Substitutions in a minibinder against a bacterial DUF306 domain-containing protein

The target, a bacterial DUF306 domain-containing protein: MFKKLMFIAGTLLGLSACQSASLTGGEDLDILGSWHIEAAQGKAVIDYSPAQLVFAEDGALSGNNSCNQFFGQYQLEGQALTLSPAGSTMKACVDALMQQERNVMQAMSQVTQVKLVKGKLLLSDADGETQLVLSKQ

The starting design, a minibinder of 73 residues: SEDGLYFYLKMLFQNAKVENDEDAEKFVIRAAYTLKQSKNKELRELIEEKLRVLKEKYPEKYEEVEKRLKAEQ

Predicted starting complex, target first:
């Protein structure tokens, strides 16, 4: 059908520079696994908070927002990150944990970008303001 | 923005399953906290309607928890 265009694109297979670009961040950032939430919107989380984000290979997002477990999807294209919680448990916690739940969920909704800096993930909004700071479990 | 938190809270309260006294207790505690913290009219109306239905279905647990929350204030 468009085999003529595919043959023209075949010459791109000889560009070793494209393979080298993958080492410099042309591909998605590796965020897979479990990450403790250290801070939300510039405020350190409470020391005993179980706050966590989990990024699975299939695009599944899960975690704990300090009070409830939540589930949903994420999308990552390079360093562009979108977090889409879709379901949650319905626990009641002490006020400090429920306040932190509100902060975490608000921060998640504003995330558009991720960077890896000294072993931590910095999740930021479109203005570059850090919304979440994550450390490897 | 506040919009993201509002969508989470709306989802939380819309999708909550209350099938026993324990569920009712958690819902009442969570609802009372959210009503104290949130000014959003649509969210408050949703929570208040859910509480009205819950009170009809779990009247004894509702009253027990309300008394406890007032005593803790």
């Amino acid at each position: 059908m468009f085999k003529k265009l595919m043959f023209i694109a075949g010459t791109l297979l000889g560009l070793s520079a494209c393979q080298s670009a993958s080492l410099t961040g042309g591909e998605d950032l590796d965020i897979l696994g479990s990450w403790h939430i250290e801070a939300a919107q510039g405020k350190a989380v409470i020391d005993y908070s179980p706050a966590q984000l989990v990024f699975a290979e299939d695009g599944a997002l899960s975690g704990n927002n300090s009070c409830n477990q939540f589930f949903g999807q994420y999308q990552l294209e390079g360093q562009a990150l979108t977090l889409s919680p879709a379901g949650s448990t319905m626990k009641a916690c002490v006020d400090a944990l429920m306040q932190q739940e509100r902060n975490v969920m608000q921060a998640m909704s504003q995330v558009t970008q991720v960077k890896l800096v000294k072993g931590k993930l910095l999740l930021s909004d479109a203005d570059g303001e850090t919304q979440l700071v994550l450390s490897k479990q | 923005s506040e919009d993201g938190l509002y969508f989470y809270l709306k989802m939380l309260f819309q999708n909550a399953k209350v099938e026993n006294d324990e569920d009712a207790e958690k819902f009442v505690i969570r609802a009372a906290y959210t009503l104290k913290q949130s000014k959003n009219k649509e969210l408050r109306e949703l929570i208040e309607e859910k509480l009205r239905v819950l009170k009809e279905k779990y009247p004894e647990k509702y009253e027990e928890v309300e008394k406890r929350l007032k005593a803790e204030q």

The site on the target combines a helical stretch from Asp95 to Gln110, strand residues including Pro85 to Ser88, and loops carrying Asn65, Met90, Lys91 and Ala92. The binder meets it mainly with two helices. At the start, Leu5, Tyr8, Met11, Leu12 and Phe13 make contact from the first, and Phe27, Ile29, Arg30 and Tyr33 from the second. All structures and outcomes here are computational predictions, and none comes from an assay.

Each candidate is compared with the parent, the best design up to that point. Substitutions are always in the binder, and residues named with a number of 65 or above belong to the target.

The first candidate, p.Leu5Glu+p.Met11Asn, is far less likely to bind, by the model. In the parent's first helix, Leu5 rests against the target's Arg102 and Gln106, and Met11 covers Ala86 and Gly87. The candidate cannot be placed on the target with confidence, so there are no new contacts to compare. Exchanging two nonpolar side chains for polar ones plausibly removes useful packing, but the loss cannot be assigned to either alone.

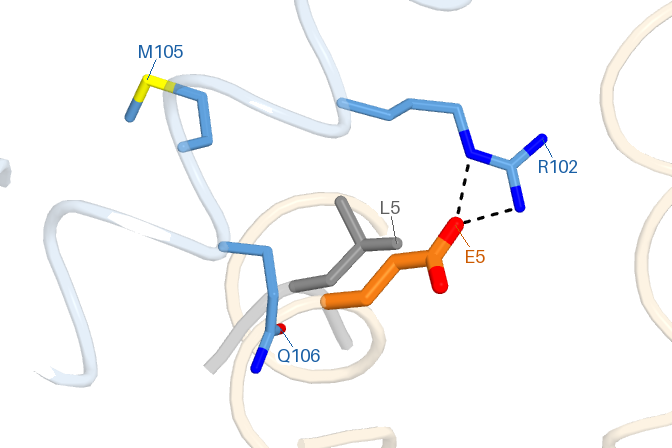
p.Leu5Glu beside target Arg102, Met105 and Gln106, with the old side chain in gray, the new one in orange and target residues in blue. Dashes in these pictures mark polar contacts in a single prediction; the text follows the consensus of the predictions, so the two can differ.

With p.Gly4Asp, predicted binding is sharply reduced. Gly4, in the first helix, only grazes the target's Ser109, and the candidate has no reliable docked structure. So light a contact says little about the cause, though there may be no room here for a side chain, or no partner for a charge.

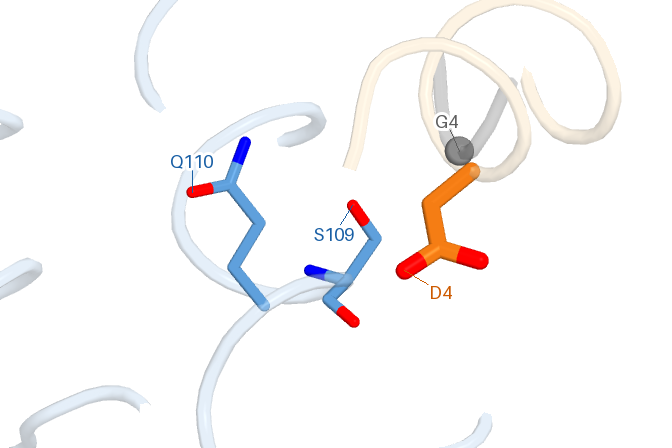
p.Gly4Asp near target Ser109 and Gln110, with the candidate laid onto the parent's pose.

The substitution p.Tyr8Trp is computed to be unfavorable. From the first helix, Tyr8 forms hydrogen bonds with the target's Asn65 and Glu101 and lies against Glu101 and Met105. Tryptophan keeps Met105 and reaches Pro85, but makes neither hydrogen bond. The larger ring, lacking a hydroxyl, seems a poorer match for this partly polar surface.

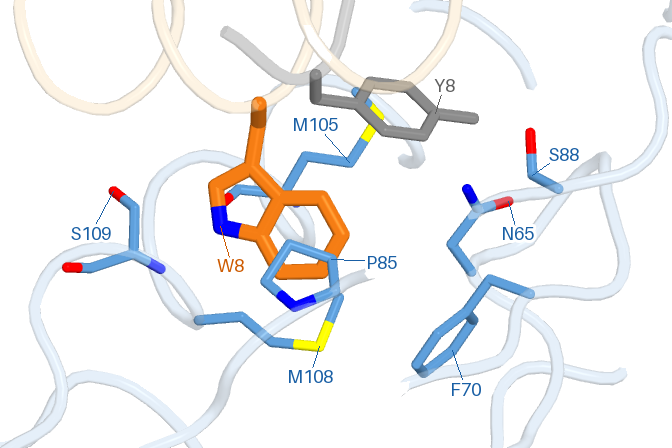
p.Tyr8Trp among target residues including Asn65, Pro85, Ser88 and Met105.

In the second helix, p.Thr34Val is predicted to destabilize the complex severely. Thr34 makes only glancing contact with the target's Arg102, yet with valine the model settles on no dependable binding mode. The two side chains are similar in size and differ by a methyl in place of a hydroxyl. The contacts do not explain so large an effect.

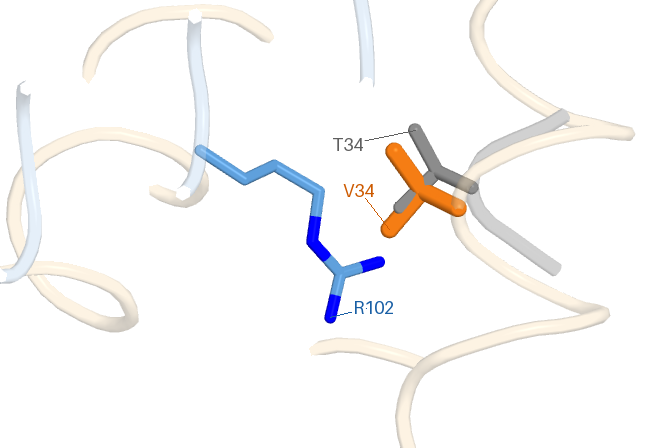
p.Thr34Val next to target Arg102.

The candidate p.Tyr33Met comes out behind in the prediction. Tyr33, in the second helix, lies on the target's Asp95 and Met98 and hydrogen-bonds to Gln99, including its backbone. Methionine touches the same residues without the hydrogen bonds. Contacts shift elsewhere too: the binder's Phe13 leaves Met90, and Phe7 replaces Met11 against Ala86. A flexible chain may seat the binder less well than a flat, rigid ring.

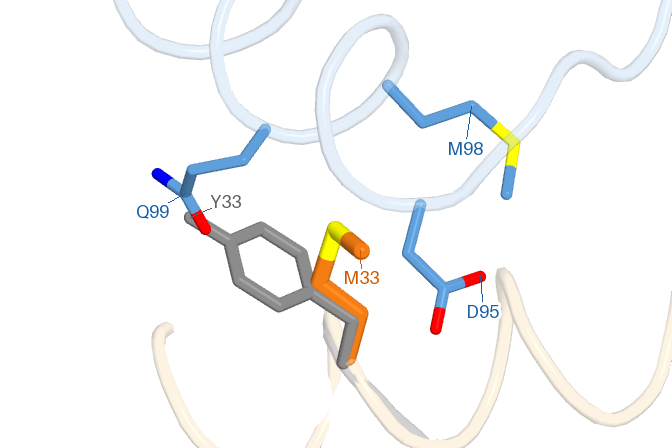
p.Tyr33Met with target Asp95, Met98 and Gln99, the parent laid onto the candidate's pose.

Predicted binding is improved by p.Leu9Asp. Leu9, in the first helix, hardly reaches the target's Arg102, whereas aspartate forms a salt bridge with it. The binder's Gln37 also comes to rest against that arginine. The gain probably comes from turning a little-used nonpolar side chain into a partner for a nearby positive charge. This candidate becomes the parent.

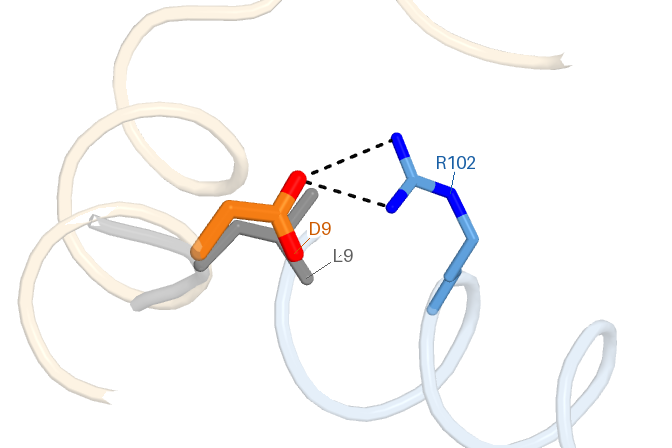
p.Leu9Asp beside target Arg102.

Next, p.Lys26His is computed to be favorable. Lys26, in the second helix, touches only Ala92 in the target's loop. Histidine lies against both Lys91 and Ala92 and forms a hydrogen bond to the Ala92 backbone. A compact polar side chain appears to suit this loop, and removing a positive charge near Lys91 may also help. The parent now carries Asp9 and His26.

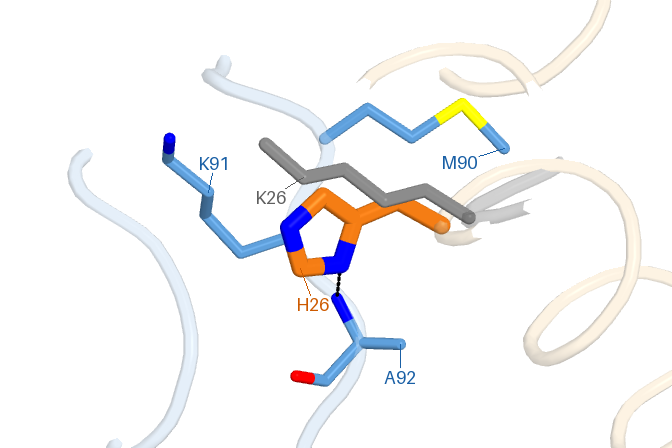
p.Lys26His at the target loop of Met90, Lys91 and Ala92.

The candidate p.Tyr33Thr is less likely to bind, by the model. In this parent, Tyr33 spans the target's Asp95, Met98 and Arg102 and hydrogen-bonds to Gln99. Threonine only brushes Met98, and a new hydrogen bond from the binder's Gln37 to Arg102 does not make up the difference. Threonine has a hydroxyl too, but is evidently too short to cover this face of the target helix.

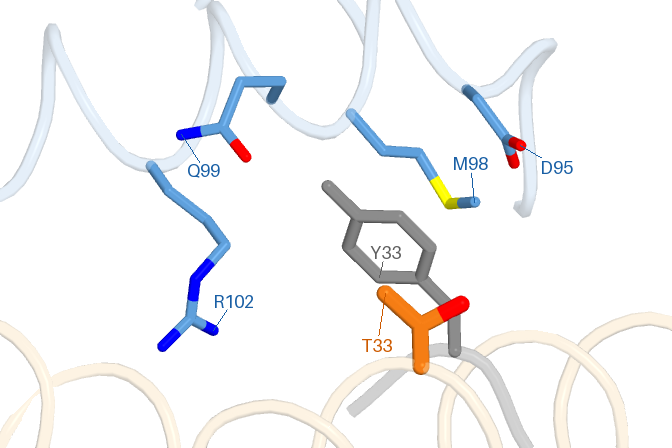
p.Tyr33Thr facing target Asp95, Met98, Gln99 and Arg102.

With p.His26Asn, predicted binding is essentially unchanged. Asparagine keeps the contact with the target's Lys91 and the hydrogen bond to the Ala92 backbone, and gives up only the packing against Ala92. This suggests that what the two side chains share, including that hydrogen bond, matters more than the ring. The parent keeps His26.

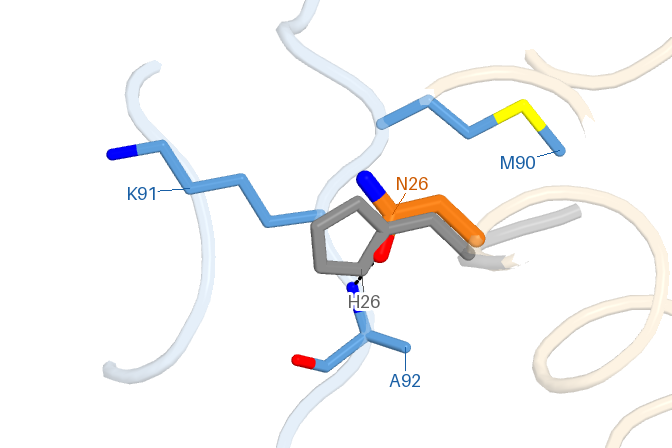
p.His26Asn beside target Met90, Lys91 and Ala92.

The pair p.Asp9Leu+p.Tyr33Phe comes out ahead in the prediction. Restoring Leu9 gives up the salt bridge with the target's Arg102. Phe33 loses the tyrosine's hydrogen bonds to Gln99 and its contact with Arg102, but its ring lies across Asp95, Met98 and Gln99. Elsewhere, the binder's Tyr8 leaves Asn65 and Glu101 for Pro85, Leu12 reaches Ser88, and Ser38 forms a hydrogen bond with Arg102.

The binder may simply sit better in this arrangement, although neither substitution is tested alone on this parent, so neither can take the credit. The salt bridge and the lost hydrogen bonds are evidently dispensable in this combination. The candidate becomes the parent, with Leu9, His26 and Phe33.

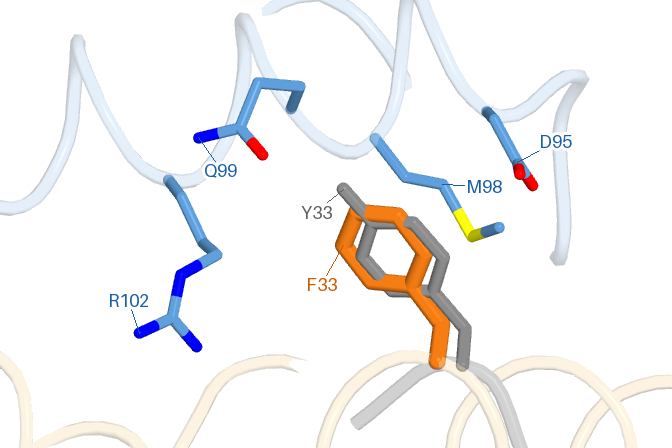
p.Tyr33Phe against target Asp95, Met98, Gln99 and Arg102.

The substitution p.Arg30Tyr is computed to be about neutral. From the second helix, Arg30 runs along the target's Met90, Lys91 and Ala92, hydrogen-bonds to the Lys91 backbone and forms a salt bridge with Glu101. Tyrosine lies against Met90 and Glu101 and offers the glutamate a hydrogen bond instead. The binder's Lys36 gains a salt bridge with Asp95 and Phe33 reaches Arg102, while His26 loses its packing on Ala92. These exchanges seem to balance, and Arg30 stays.

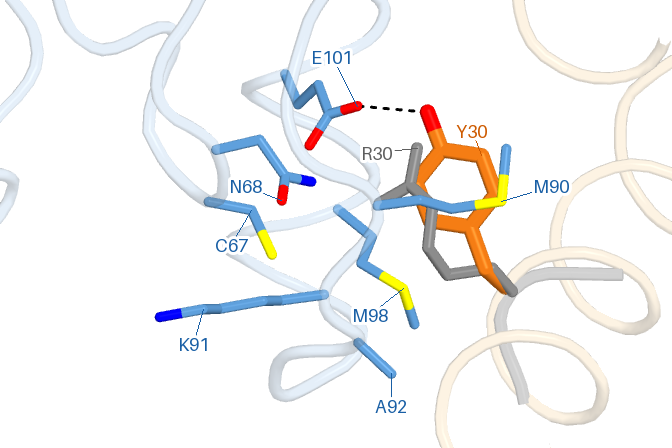
p.Arg30Tyr among target residues including Met90, Lys91, Ala92 and Glu101.

Predicted binding is reduced by p.Gln37Asp. Gln37, in the second helix, hydrogen-bonds to the target's Gln99 and leans on Arg102. Aspartate forms a salt bridge with Arg102 but no longer reaches Gln99. The binder's Ser38 loses its hydrogen bond to the arginine, and Tyr8 returns from Pro85 to Asn65 and Glu101. The new charge pair appears to be worth less than the contacts it displaces.

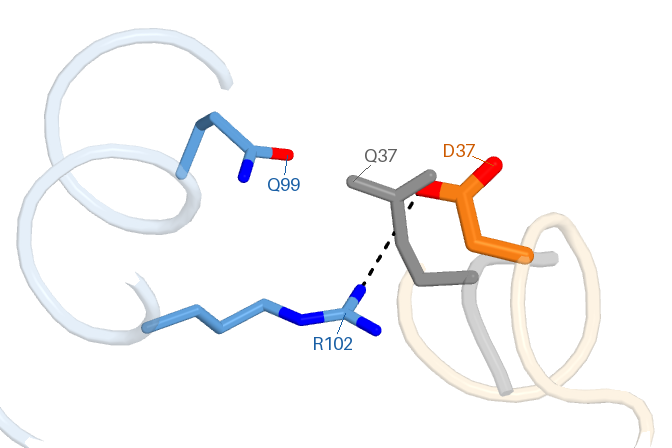
p.Gln37Asp with target Gln99 and Arg102.

The candidate p.Phe33Leu falls far behind in the prediction. Of the phenylalanine's partners on the target, Asp95, Met98 and Gln99, leucine keeps only Met98. The binder's Tyr8 also slips off Pro85, Leu12 off Ser88 and Arg30 off Lys91. Taken with methionine and threonine, this suggests that position 33 needs the breadth and flatness of an aromatic ring, and that nonpolar character is not enough.

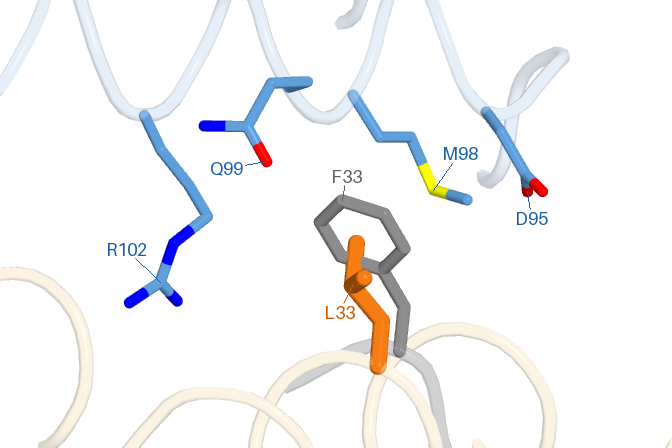
p.Phe33Leu facing target Asp95, Met98, Gln99 and Arg102.

Putting in p.Phe27Glu is predicted to destabilize the complex greatly. Phe27, in the second helix, is only just in touch with the target's Met90 in this parent, and glutamate makes no lasting contact with the target. The binder's Tyr8 and Leu12 both lose Ser88, and Tyr8 leaves Pro85. The small direct contact hardly accounts for the outcome. The ring may support the binder's own fold, a role that a charged side chain would fill poorly.

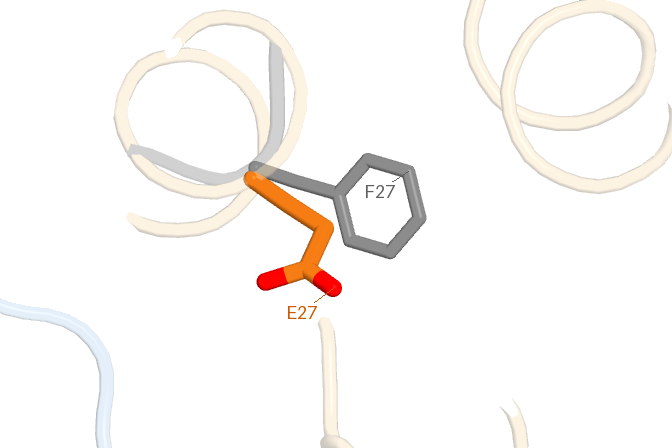
p.Phe27Glu, with the parent laid onto the candidate's pose and no target residue close enough to be drawn.

The combination p.Ser1Leu+p.Ala16Tyr is computed to be strongly unfavorable. Ser1, at the binder's N terminus, skims the target's Ser109 and Gln110, while leucine finds no steady partner. In the loop after the first helix, Tyr16 touches Met90 just as Ala16 does, so its bulk brings no new partner. Again Tyr8 leaves Pro85 and Leu12 leaves Ser88. Crowding near Met90 is possible, but the effects of the two substitutions cannot be separated.

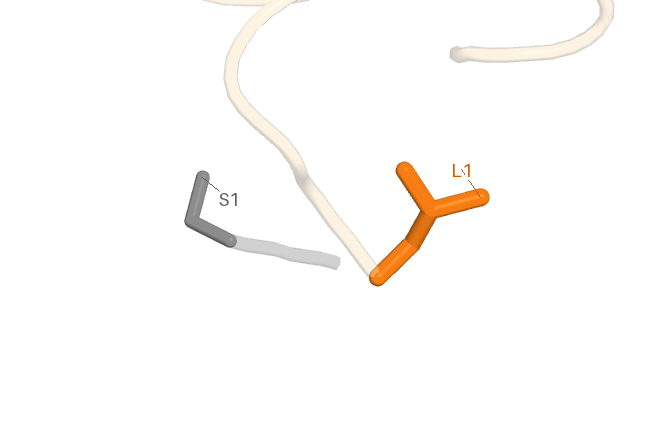
p.Ser1Leu, with the parent laid onto the candidate's pose and no target residue near enough to be drawn.

With p.Ile29Ala, the binder is much less likely to bind, by the model. Ile29, in the second helix, sits against the target's Ala92, whereas alanine makes only faint contact with Ala92 and Met98. The binder's His26 also loses its packing on Ala92, and Tyr8 and Leu12 shift on the strand. Isoleucine probably fills the space beside the target loop and helps keep its neighbours in position.

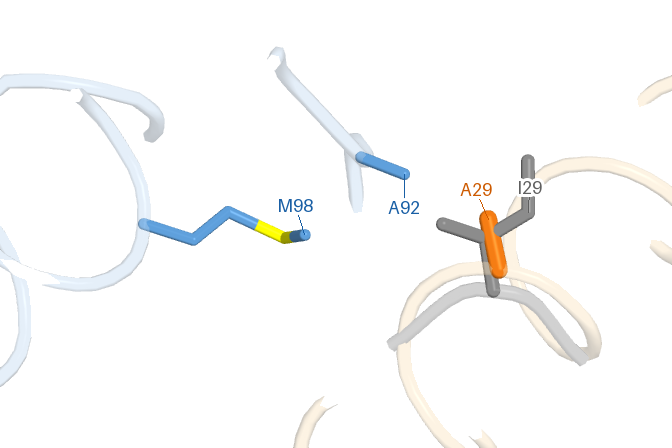
p.Ile29Ala near target Ala92 and Met98.

The substitution p.Gln37Gly comes out behind in the prediction. Glycine forms a backbone hydrogen bond to the target's Arg102, but has no side chain to lean on it or to reach Gln99. The hydrogen bond from the binder's Ser38 to Arg102 also disappears. Aspartate loses the same two hydrogen bonds, which points to the value of glutamine's reach. Glycine may additionally loosen the helix.

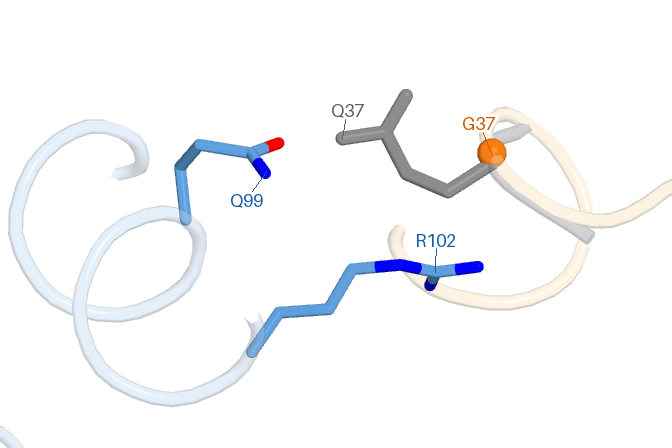
p.Gln37Gly beside target Gln99 and Arg102.

For p.Ser1Ala+p.Leu5Arg, predicted binding is greatly reduced. Ala1 loses the serine's faint contact with the target's Ser109 and Gln110. Leu5 lies across Arg102, Met105 and Gln106, whereas Arg5 keeps only Gln106, adding a backbone hydrogen bond to it. The binder's Gln37 stops leaning on Arg102, and Tyr8 and Leu12 shift as before. Lost packing and a positive charge near Arg102 are plausible causes, though neither substitution is tested alone.

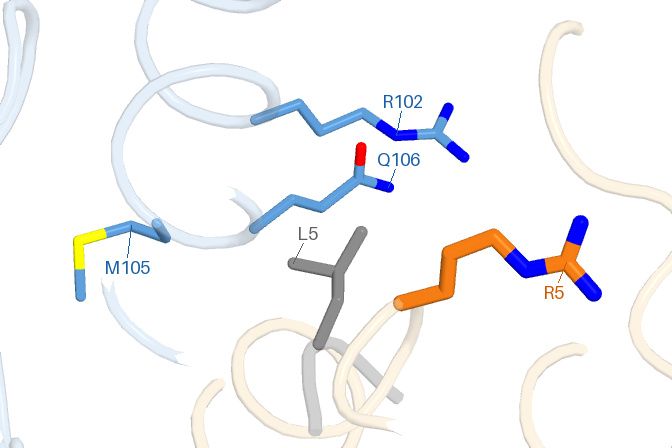
p.Leu5Arg against target Arg102, Met105 and Gln106.

The best design overall is the one produced by p.Asp9Leu+p.Tyr33Phe. Since position 9 returns to leucine, it differs from the start by p.Lys26His+p.Tyr33Phe. It is far more likely to bind than the starting design, by the model, and its interface is predicted with confidence.

Its sequence: SEDGLYFYLKMLFQNAKVENDEDAEHFVIRAAFTLKQSKNKELRELIEEKLRVLKEKYPEKYEEVEKRLKAEQ

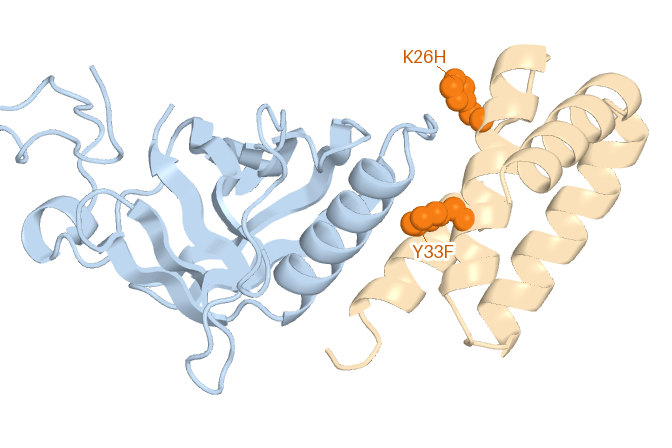
The whole final complex, with the target in pale blue, the binder in pale orange and the side chains that differ from the start as orange spheres.

Against this target, the predictions favor an aromatic ring at binder position 33, lying across the target's Asp95, Met98 and Gln99, with phenylalanine in the best design. At the target loop of Met90 to Ala92, they favor a bulky nonpolar residue such as Ile29, and histidine or asparagine at 26 to hydrogen-bond to the backbone. Position 30 accepts arginine or tyrosine, each covering Met90 with a polar tip on Glu101. Glutamine suits position 37, where it reaches both Gln99 and Arg102.

In the binder's first helix, the favored design keeps Leu5 on the target helix, Tyr8 between Met105 and the strand, Met11 on Ala86, and Leu12 and Phe13 against Met90, with Ala16 close by. Of these, only Tyr8 is varied alone, and it is preferred to tryptophan. Charges at 5 and bulk at 16 fare badly in the combinations tried.

The predictions argue against nonaromatic side chains at 33, short ones at 29 and 37, and treating Gly4, Phe27 or Thr34 as free to change because they make little contact. A salt bridge to the target's Arg102 depends on its setting: it accompanies a predicted gain from position 9 and a loss from position 37, and the best design does without one.